Client: The target is a lipocalin-like domain-containing protein from Saccharophagus degradans.

Target sequence: MGCTQKVPTDSAALIGEWRLKAITYSDGEFRQMESGNRVEFTSTDIMESIKGYGKRRYSYSREDNVLVLTSGADKVVWSILSQQQDVLSVETPIGVYQLVKH

Starting nanobody: QVQLVESGGGLVQAGDSLTLSCAASGRTFSILNLGWFRQHPGKEREFVASIFVVDGSTYYADSVKGRFTISRDDVKNMVYLQMNSLKPEDTAVYYCAARARVRVDGVIRAKRYWGQGTQVTVSS

Predicted structure:
């Protein structure tokens, strides 16, 4: 064993609709989300619809665990904290999203 | 853009009850939730309770569940923390807190706002 194993940079694993289960914050605050709050990934775009925060659409690219989102001239960085089969945790400017694939 | 003013702190005995109040003003339409944090002597602020504007849902730290109740008066932009069965361990400065949506450089963020704090002291 002479190599560090890298997590594959495979955007296909992200594709689909994810239910936003919860938002957590570094200050210990927590919000469990009701149904209807979602984040969708396509091969090129992220679309989020979150009650209280509205709807947004970005184009994106992925490098390792970093997602660079663009909307017009604006850039936003999301950081994947953990990624498993149907569970995704990602840090965003709103908070840490706890996502579950439908 | 959001201002918060607490009141109701004081000195009480273990087992007593106390109600804290907080008035919110400014861009109150942007408020997503209101809540309370506390800071024990020599420690960092810790979460106590929050209430969400959109649906009234409430959340509590484990250490206060069953003893503390958060509530909100929409008309007055007030939030309250009813603290029952107080313990010496509840001694802290209690801060009213808001989280509000703001737009910074085209990005929607959830910004934290704090009041100045009110001291609660629970003697045994």
């Amino acid at each position: 064993m002479g190599c560090t194993q890298k997590v594959p940079t495979d955007s296909a694993a992200l594709i689909g609709e994810w239910r936003l289960k919860a938002i957590t914050y570094s200050d210990g605050e927590f919000r469990q989300m009701e149904s209807g709050n979602r984040v969708e990934f396509t091969s090129t775009d992220i679309m989020e619809s979150i009650k209280g925060y509205g709807k947004r659409r970005y184009s994106y690219s992925r490098e390792d665990n970093v997602l660079v989102l663009t909307s017009g001239a604006d850039k936003v960085v999301w950081s994947i904290l953990s990624q498993q089969q149907d569970v995704l945790s990602v840090e965003t400017p709103i908070g840490v999203y706890q996502l579950v694939k439908h | 853009q959001v201002q918060l003013v607490e009141s109701g702190g004081g000195l009480v005995q273990a087992g007593d009850s106390l109600t804290l109040s907080c008035a919110a003003s400014g861009r109150t339409f942007s408020i997503l939730n209101l809540g309370w944090f506390r800071q024990h002597p020599g420690k960092e602020r810790e979460f106590v309770a929050s209430i969400f504007v959109v649906d009234g849902s409430t959340y509590y730290a484990d250490s206060v569940k069953g003893r503390f109740t958060i509530s909100r008066d929409d008309v007055k932009n007030m939030v309250y923390l009813q603290m029952n069965s107080l313990k010496p361990e509840d001694t802290a400065v209690y801060y009213c807190a808001a989280r509000a949506r703001v737009r910074v450089d085209g990005v929607i963020r959830a910004k934290r706002y704090w009041g100045q704090g009110t001291q609660v002291t629970v003697s045994s």

Consultant: Every structure and binding outcome discussed here is a computational prediction, not a measurement.

Client: Numbering each chain sequentially, what does the binder edit L32→I do?

Consultant: L32, in CDR1, rests against the target's G52 and Y53. The design ranks lower than the starting nanobody, which remains the reference, meaning the best so far. I32 keeps only the Y53 contact, perhaps because a side chain that branches nearer the backbone fits this loop less well.

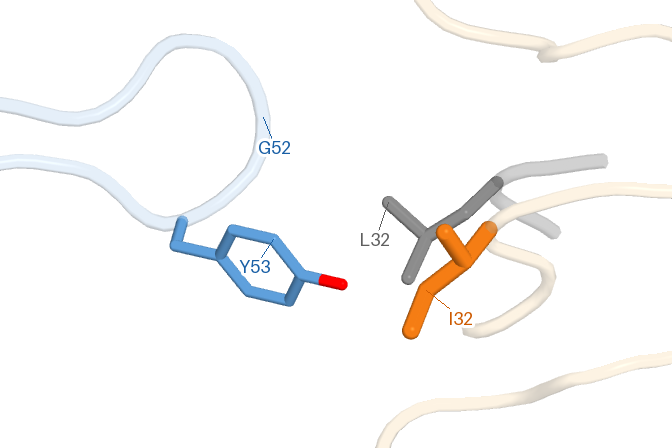
L32→I beside target G52 and Y53, with the old side chain gray, the new one orange and target residues blue. Each close-up shows one of several predicted models, with close polar atoms joined by dashes; the discussion ignores those that don't recur across predictions.

Client: What about S57→T in CDR2?

Consultant: S57 only grazes the target's R31. The ranking is essentially unchanged, so the reference stays. T57 makes no lasting contact, which suggests that its extra methyl group has little to act on.

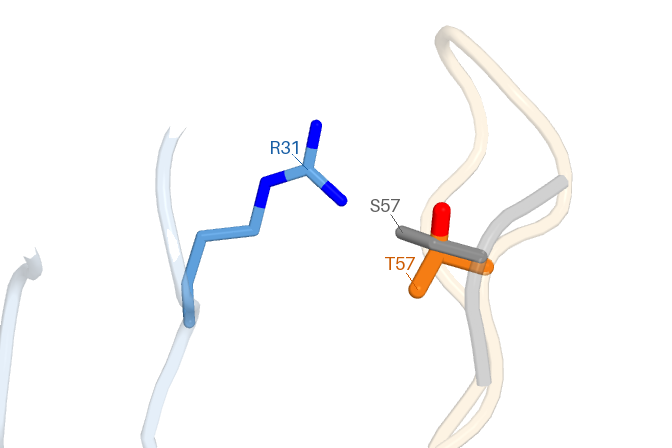
S57→T near target R31.

Client: And N33→F together with V54→D?

Consultant: N33 in CDR1 brushes the target's E29, and V54 in CDR2 brushes its R31. This design ranks far lower, and the binder cannot be placed reliably. A bulky ring may crowd E29, or the new charge may be poorly accommodated, but the effects cannot be separated.

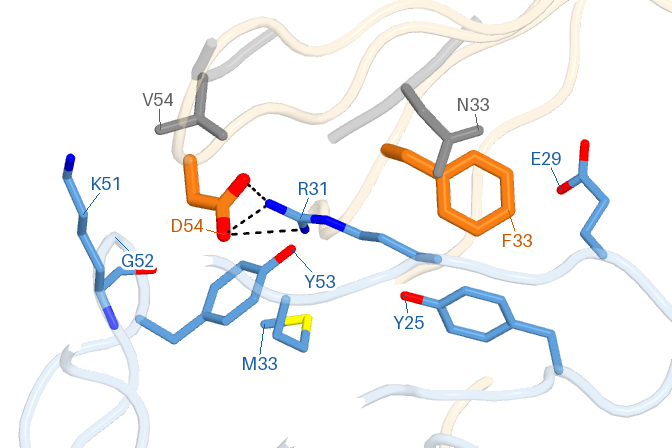
N33→F and V54→D among target residues including E29, R31 and K51.

Client: How about N33→I with R99→L?

Consultant: N33 has that light contact with target E29, while R99 in CDR3 lies against target Y25 and forms salt bridges with D27 and E29. The pair is predicted to impair binding severely, leaving no dependable pose. Leucine cannot pair with those acids, a plausible cause, though isoleucine may contribute.

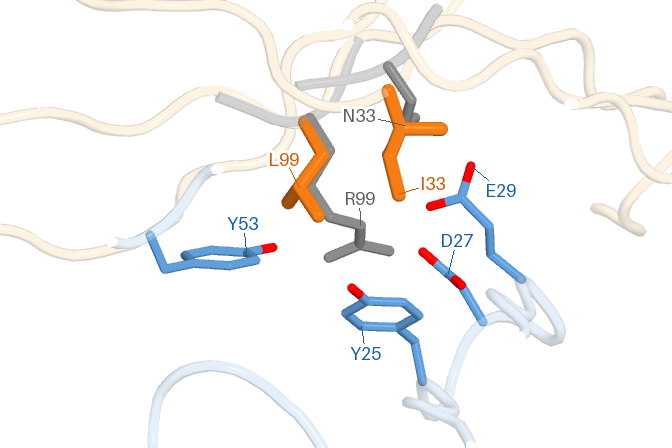
N33→I and R99→L overlaid on the reference pose, with target Y25, D27, E29 and Y53.

Client: What happens with Y59→S?

Consultant: Y59 in CDR2 lies along the target strand at F30, R31 and Q32, hydrogen bonding to the Q32 backbone. The design ranks higher and becomes the reference. S59 touches target F30 and bonds to its backbone, and the binder's framework F47 now reaches F30 too. A small polar side chain may let this face sit more snugly against the strand.

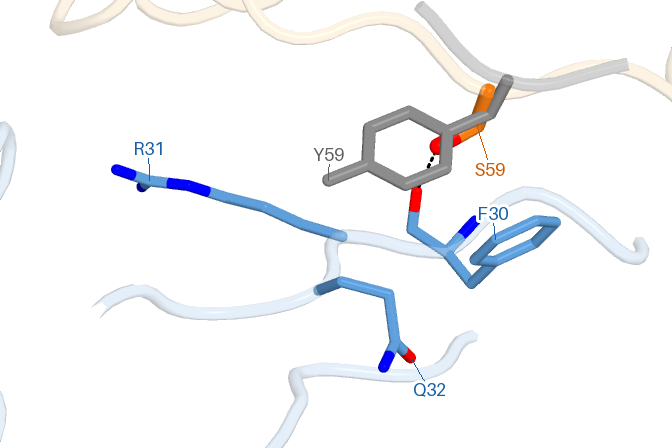
Y59→S beside target F30, R31 and Q32.

Client: With S59 carried forward, what does R112→Q do?

Consultant: R112 in CDR3 forms salt bridges with the target's D27 and E29. The edit is expected to reduce affinity sharply, and no trustworthy pose emerges. Glutamine can donate hydrogen bonds but is shorter and neutral, so these acids probably need arginine's charge or reach.

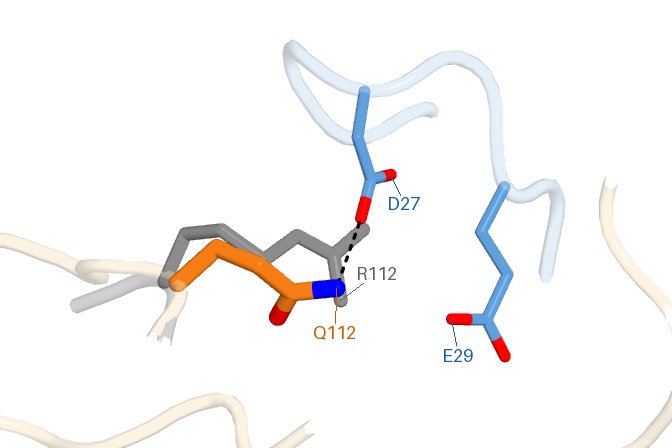
R112→Q near target D27 and E29.

Client: And I108→V with R112→Y?

Consultant: Both are in CDR3, where I108 has no stable target contact and R112 pairs with the two acids. The design ranks far below the reference, with its placement uncertain. Losing the arginine is the likelier cause, given the glutamine result.

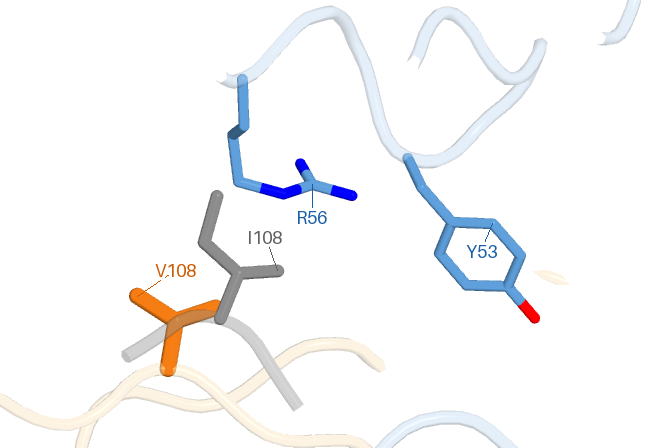
I108→V overlaid on the reference pose, near target Y53 and R56.

Client: What about F52→D and V54→T in CDR2?

Consultant: F52 leans on the target's R31, and V54 in this reference meets its K51 and G52. Together the edits are predicted to impair binding greatly. D52 gains a salt bridge to R31, but T54 only skims the target, the binder shifts, and its framework F37 and F47 lose contact with target D27, G28 and E29. The new charge pair apparently cannot make up for the lost packing.

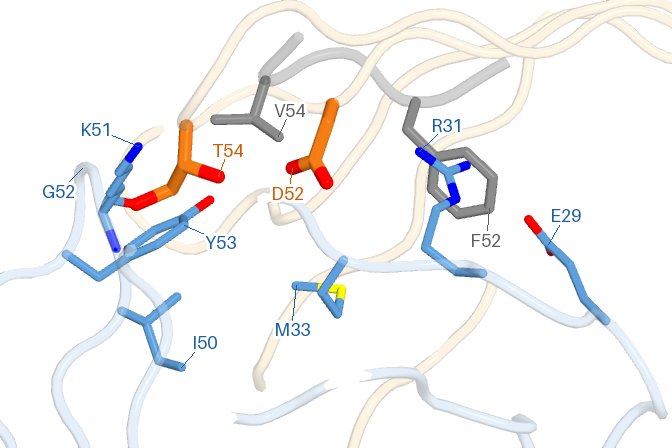
F52→D and V54→T among target residues including R31, K51, G52 and Y53.

Client: How does L32→R fare?

Consultant: In this reference, L32 touches only the target's Y53. The design ranks far higher and takes over as the reference. R32 lies against target G52 and Y53 and hydrogen bonds to the G52 backbone. In CDR3, V107 gains contact with target P93, and A110 with target Y53. Arginine likely suits this loop because its long stem preserves packing while its tip reaches a backbone carbonyl, a bond that leucine and isoleucine side chains cannot make.

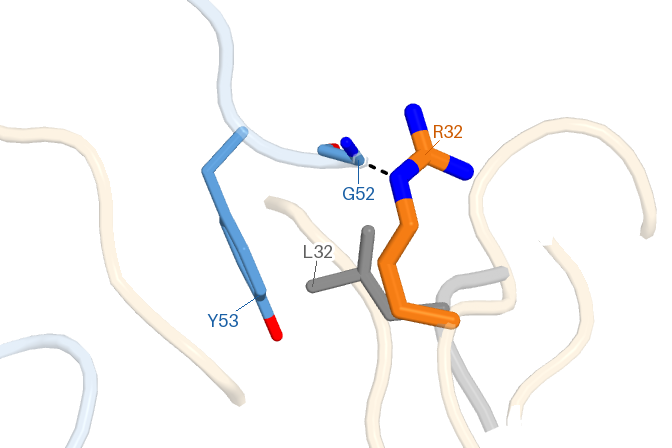
L32→R beside target G52 and Y53.

Client: Keeping R32, what about F29→S with V54→P?

Consultant: The binder's F29, in CDR1, has no consistent target contact, and V54 rests on target K51. The pair is expected to enhance affinity, and both edits join the reference. S29 still has no steady partner and P54 still meets K51. Target E29 trades packing with binder S50 for packing with binder N33. These contacts do not clearly explain the gain. Proline might stiffen CDR2, but neither edit can be credited alone.

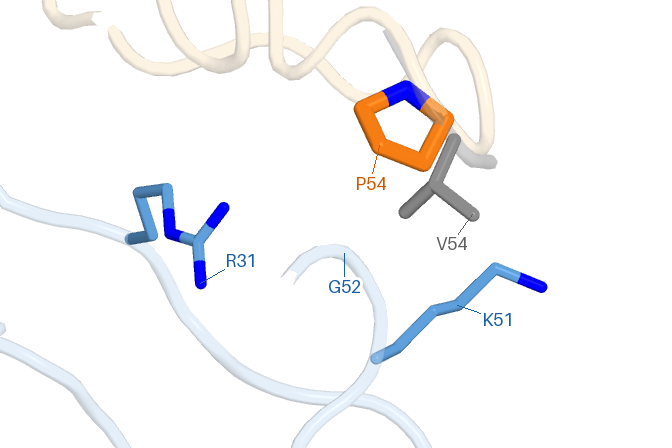
V54→P near target R31, K51 and G52.

Client: What does N33→D do to that design?

Consultant: N33 now sits against the target's E29 and hydrogen bonds to it. The edit is predicted to impair binding badly, with no reliable pose. Aspartate is nearly the same size but replaces a hydrogen bond donor with a negative charge, which probably repels E29.

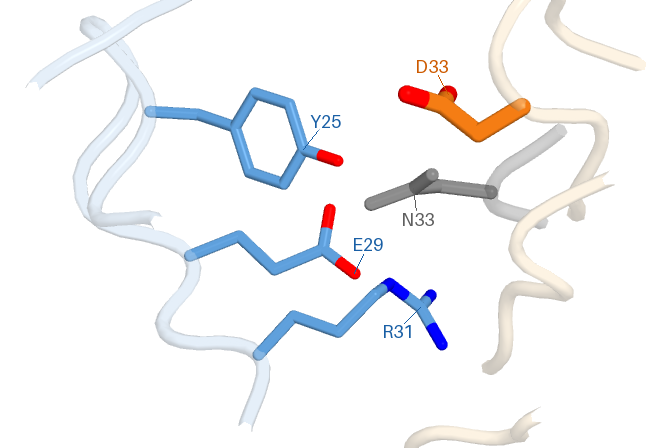
N33→D near target Y25, E29 and R31.

Client: And R109→Q with R112→Y?

Consultant: In CDR3, R109 contacts the target's P93, while R112 bridges its D27 and E29. This design ranks much lower and has no well-defined binding position. The missing salt bridges could account for that, so the effect of Q109 remains unknown.

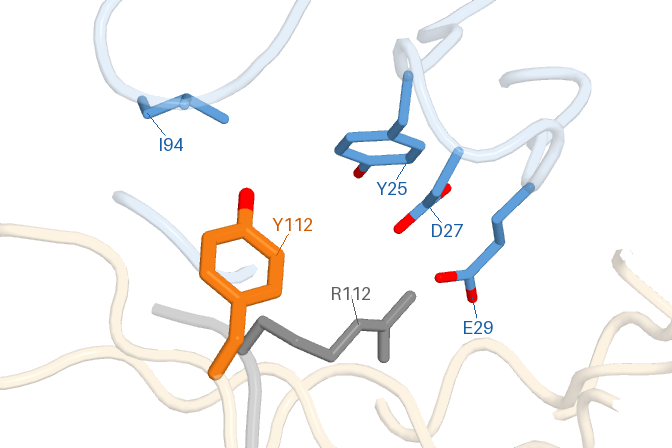
R112→Y overlaid on the reference pose, with target Y25, D27, E29 and I94.

Client: How about N33→I with R112→F?

Consultant: Both original residues engage target E29, and R112 also reaches target D27. The combination is expected to reduce affinity steeply, and the complex cannot be modelled confidently. Hydrophobic replacements would presumably leave those carboxylates short of polar partners.

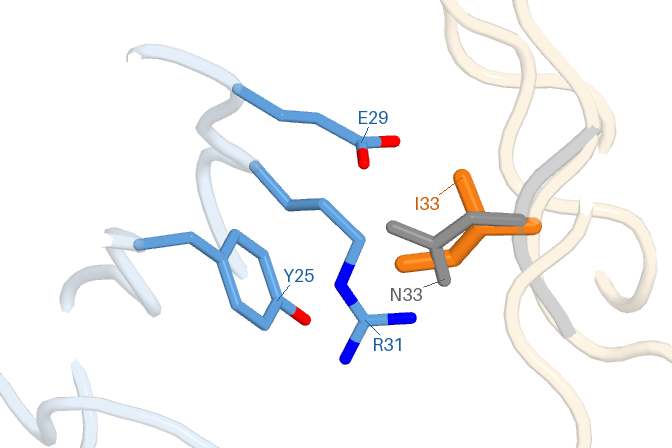
N33→I overlaid on the reference pose, near target Y25, E29 and R31.

Client: What about R112→N alone?

Consultant: Here too the edit replaces the partner of target D27 and E29. The design ranks far lower, without a credible pose. Like glutamine, asparagine is a neutral amide, which strengthens the inference that polarity alone is insufficient here.

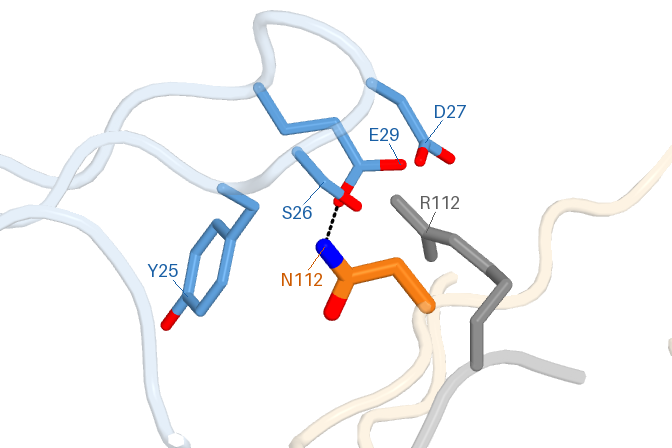
R112→N near target Y25, S26, D27 and E29.

Client: What happens with F52→Y?

Consultant: F52 lies against the target's R31 and K51. Predicted binding is about the same, and the reference keeps phenylalanine. Y52 contacts target R31 and M33 and hydrogen bonds to the K51 backbone. The retained ring probably does the main work, while the new bond may only repay the cost of taking a hydroxyl out of water.

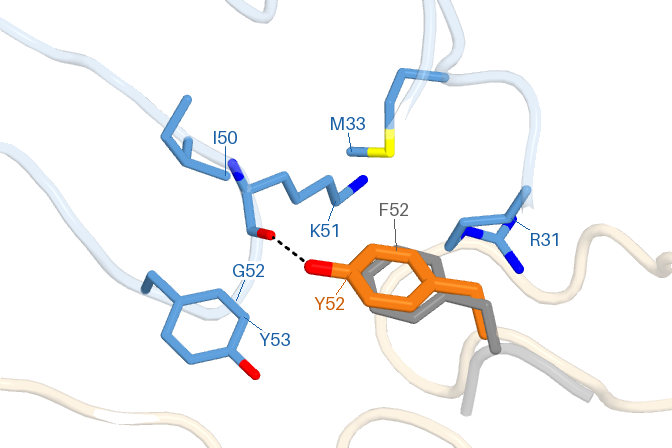
F52→Y among target residues including R31, M33 and K51.

Client: And N33→R with D55→N?

Consultant: N33 bonds to target E29, while D55 in CDR2 touches target K51 and sits near the like-charged E34. The edits are predicted to impair binding heavily, and the pose is unresolved. Both look reasonable by charge, but arginine may be too large where the binder's R99 and R112 already converge on E29. An effect of N55 cannot be excluded.

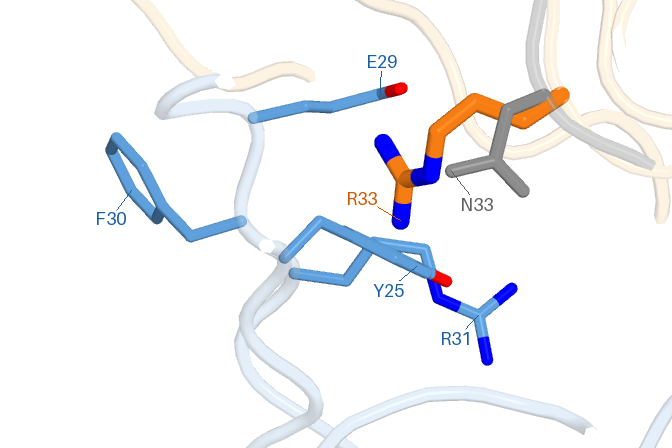
N33→R overlaid on the reference pose, with target Y25, E29, F30 and R31.

Client: How does P54→L with R109→N fare?

Consultant: P54 meets the target's K51, and R109 its P93. The design ranks much lower. L54 moves onto target G52 and Y53, and N109 hardly reaches P93. The shifted binder gains salt bridges to target R31 and D74, but its R32 loses both packing and hydrogen bonding with G52. That loss may outweigh the gains, though either edit could be responsible.

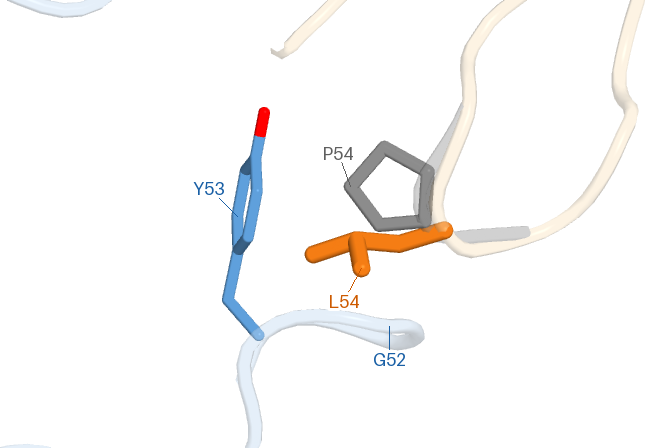
P54→L near target G52 and Y53, with the old binder overlaid on the new pose.

Client: What about S50→V?

Consultant: S50 in CDR2 hydrogen bonds to the target's E29. This edit is expected to reduce affinity greatly. V50 still touches E29 but has no hydroxyl to offer it. The pose shifts, and the binder's R32 again lets go of target G52. A small donor at position 50 seems to help keep the wider interface aligned.

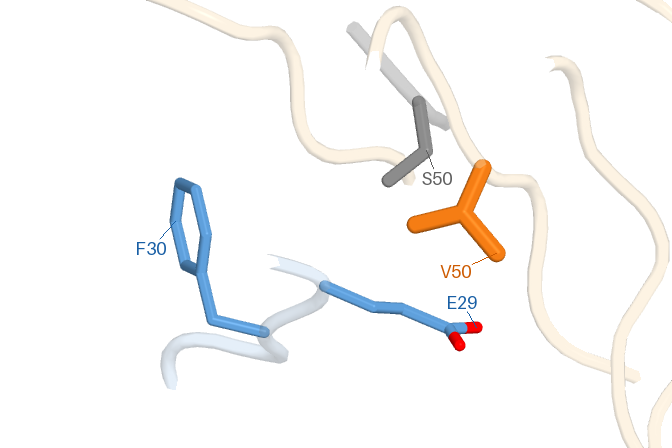
S50→V beside target E29 and F30.

Client: And P54→E?

Consultant: P54 rests on target K51. The design ranks lower, so proline stays. E54 also touches K51, but no salt bridge appears despite the opposite charges. The contacts offer no clear explanation, though the loop may lose some rigidity.

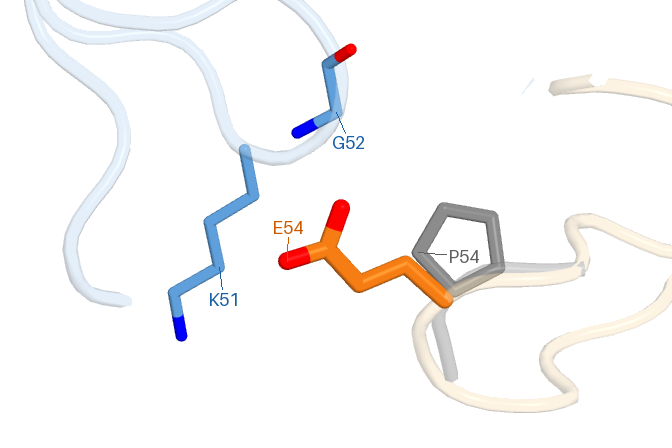
P54→E near target K51 and G52.

Client: Which design is best overall?

Consultant: The one carrying F29→S, L32→R, V54→P and Y59→S. It ranks far higher than the starting nanobody, and its interface is predicted with confidence.

Final sequence: QVQLVESGGGLVQAGDSLTLSCAASGRTSSIRNLGWFRQHPGKEREFVASIFVPDGSTSYADSVKGRFTISRDDVKNMVYLQMNSLKPEDTAVYYCAARARVRVDGVIRAKRYWGQGTQVTVSS

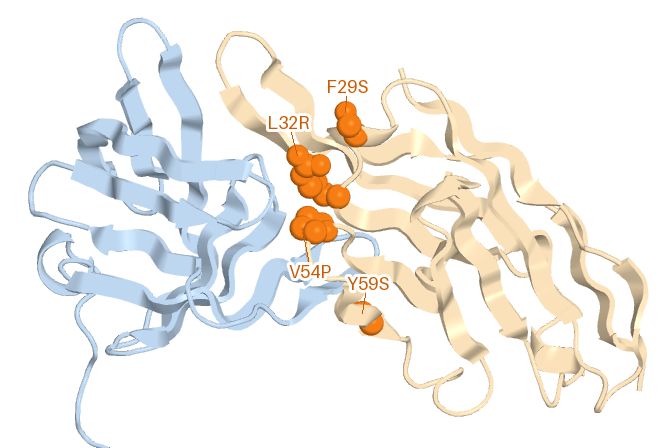
The final complex, with the target pale blue, the binder pale orange and side chains that differ from the start as orange spheres.

Client: So what does this target want from a binder?

Consultant: Above all, the predictions favor partners for the target's acidic D27 and E29. The binder supplies salt bridges from R99 and R112, plus hydrogen bonds to E29 from the compact N33 and S50. Single edits support positions 33, 50 and 112, whereas the evidence for 99 comes from a paired edit.

Around that core, they favor arginine at binder position 32 to reach the target's G52 backbone, serine at 59 against its F30, and an aromatic ring at 52 against its R31. Proline at binder position 54 is favored in combination with serine at 29. Framework F37 and F47 cover the target from D27 to F30, and CDR3 residues 107 to 110 lie around its P93 and I94, although no edit isolates their roles.

The binder edits to avoid are neutral residues at 112, an acid or probably a bulky group at 33, valine at 50, isoleucine at 32 and glutamate at 54. Even an added salt bridge is a poor trade in these predictions when the binder shifts and loses its existing contacts.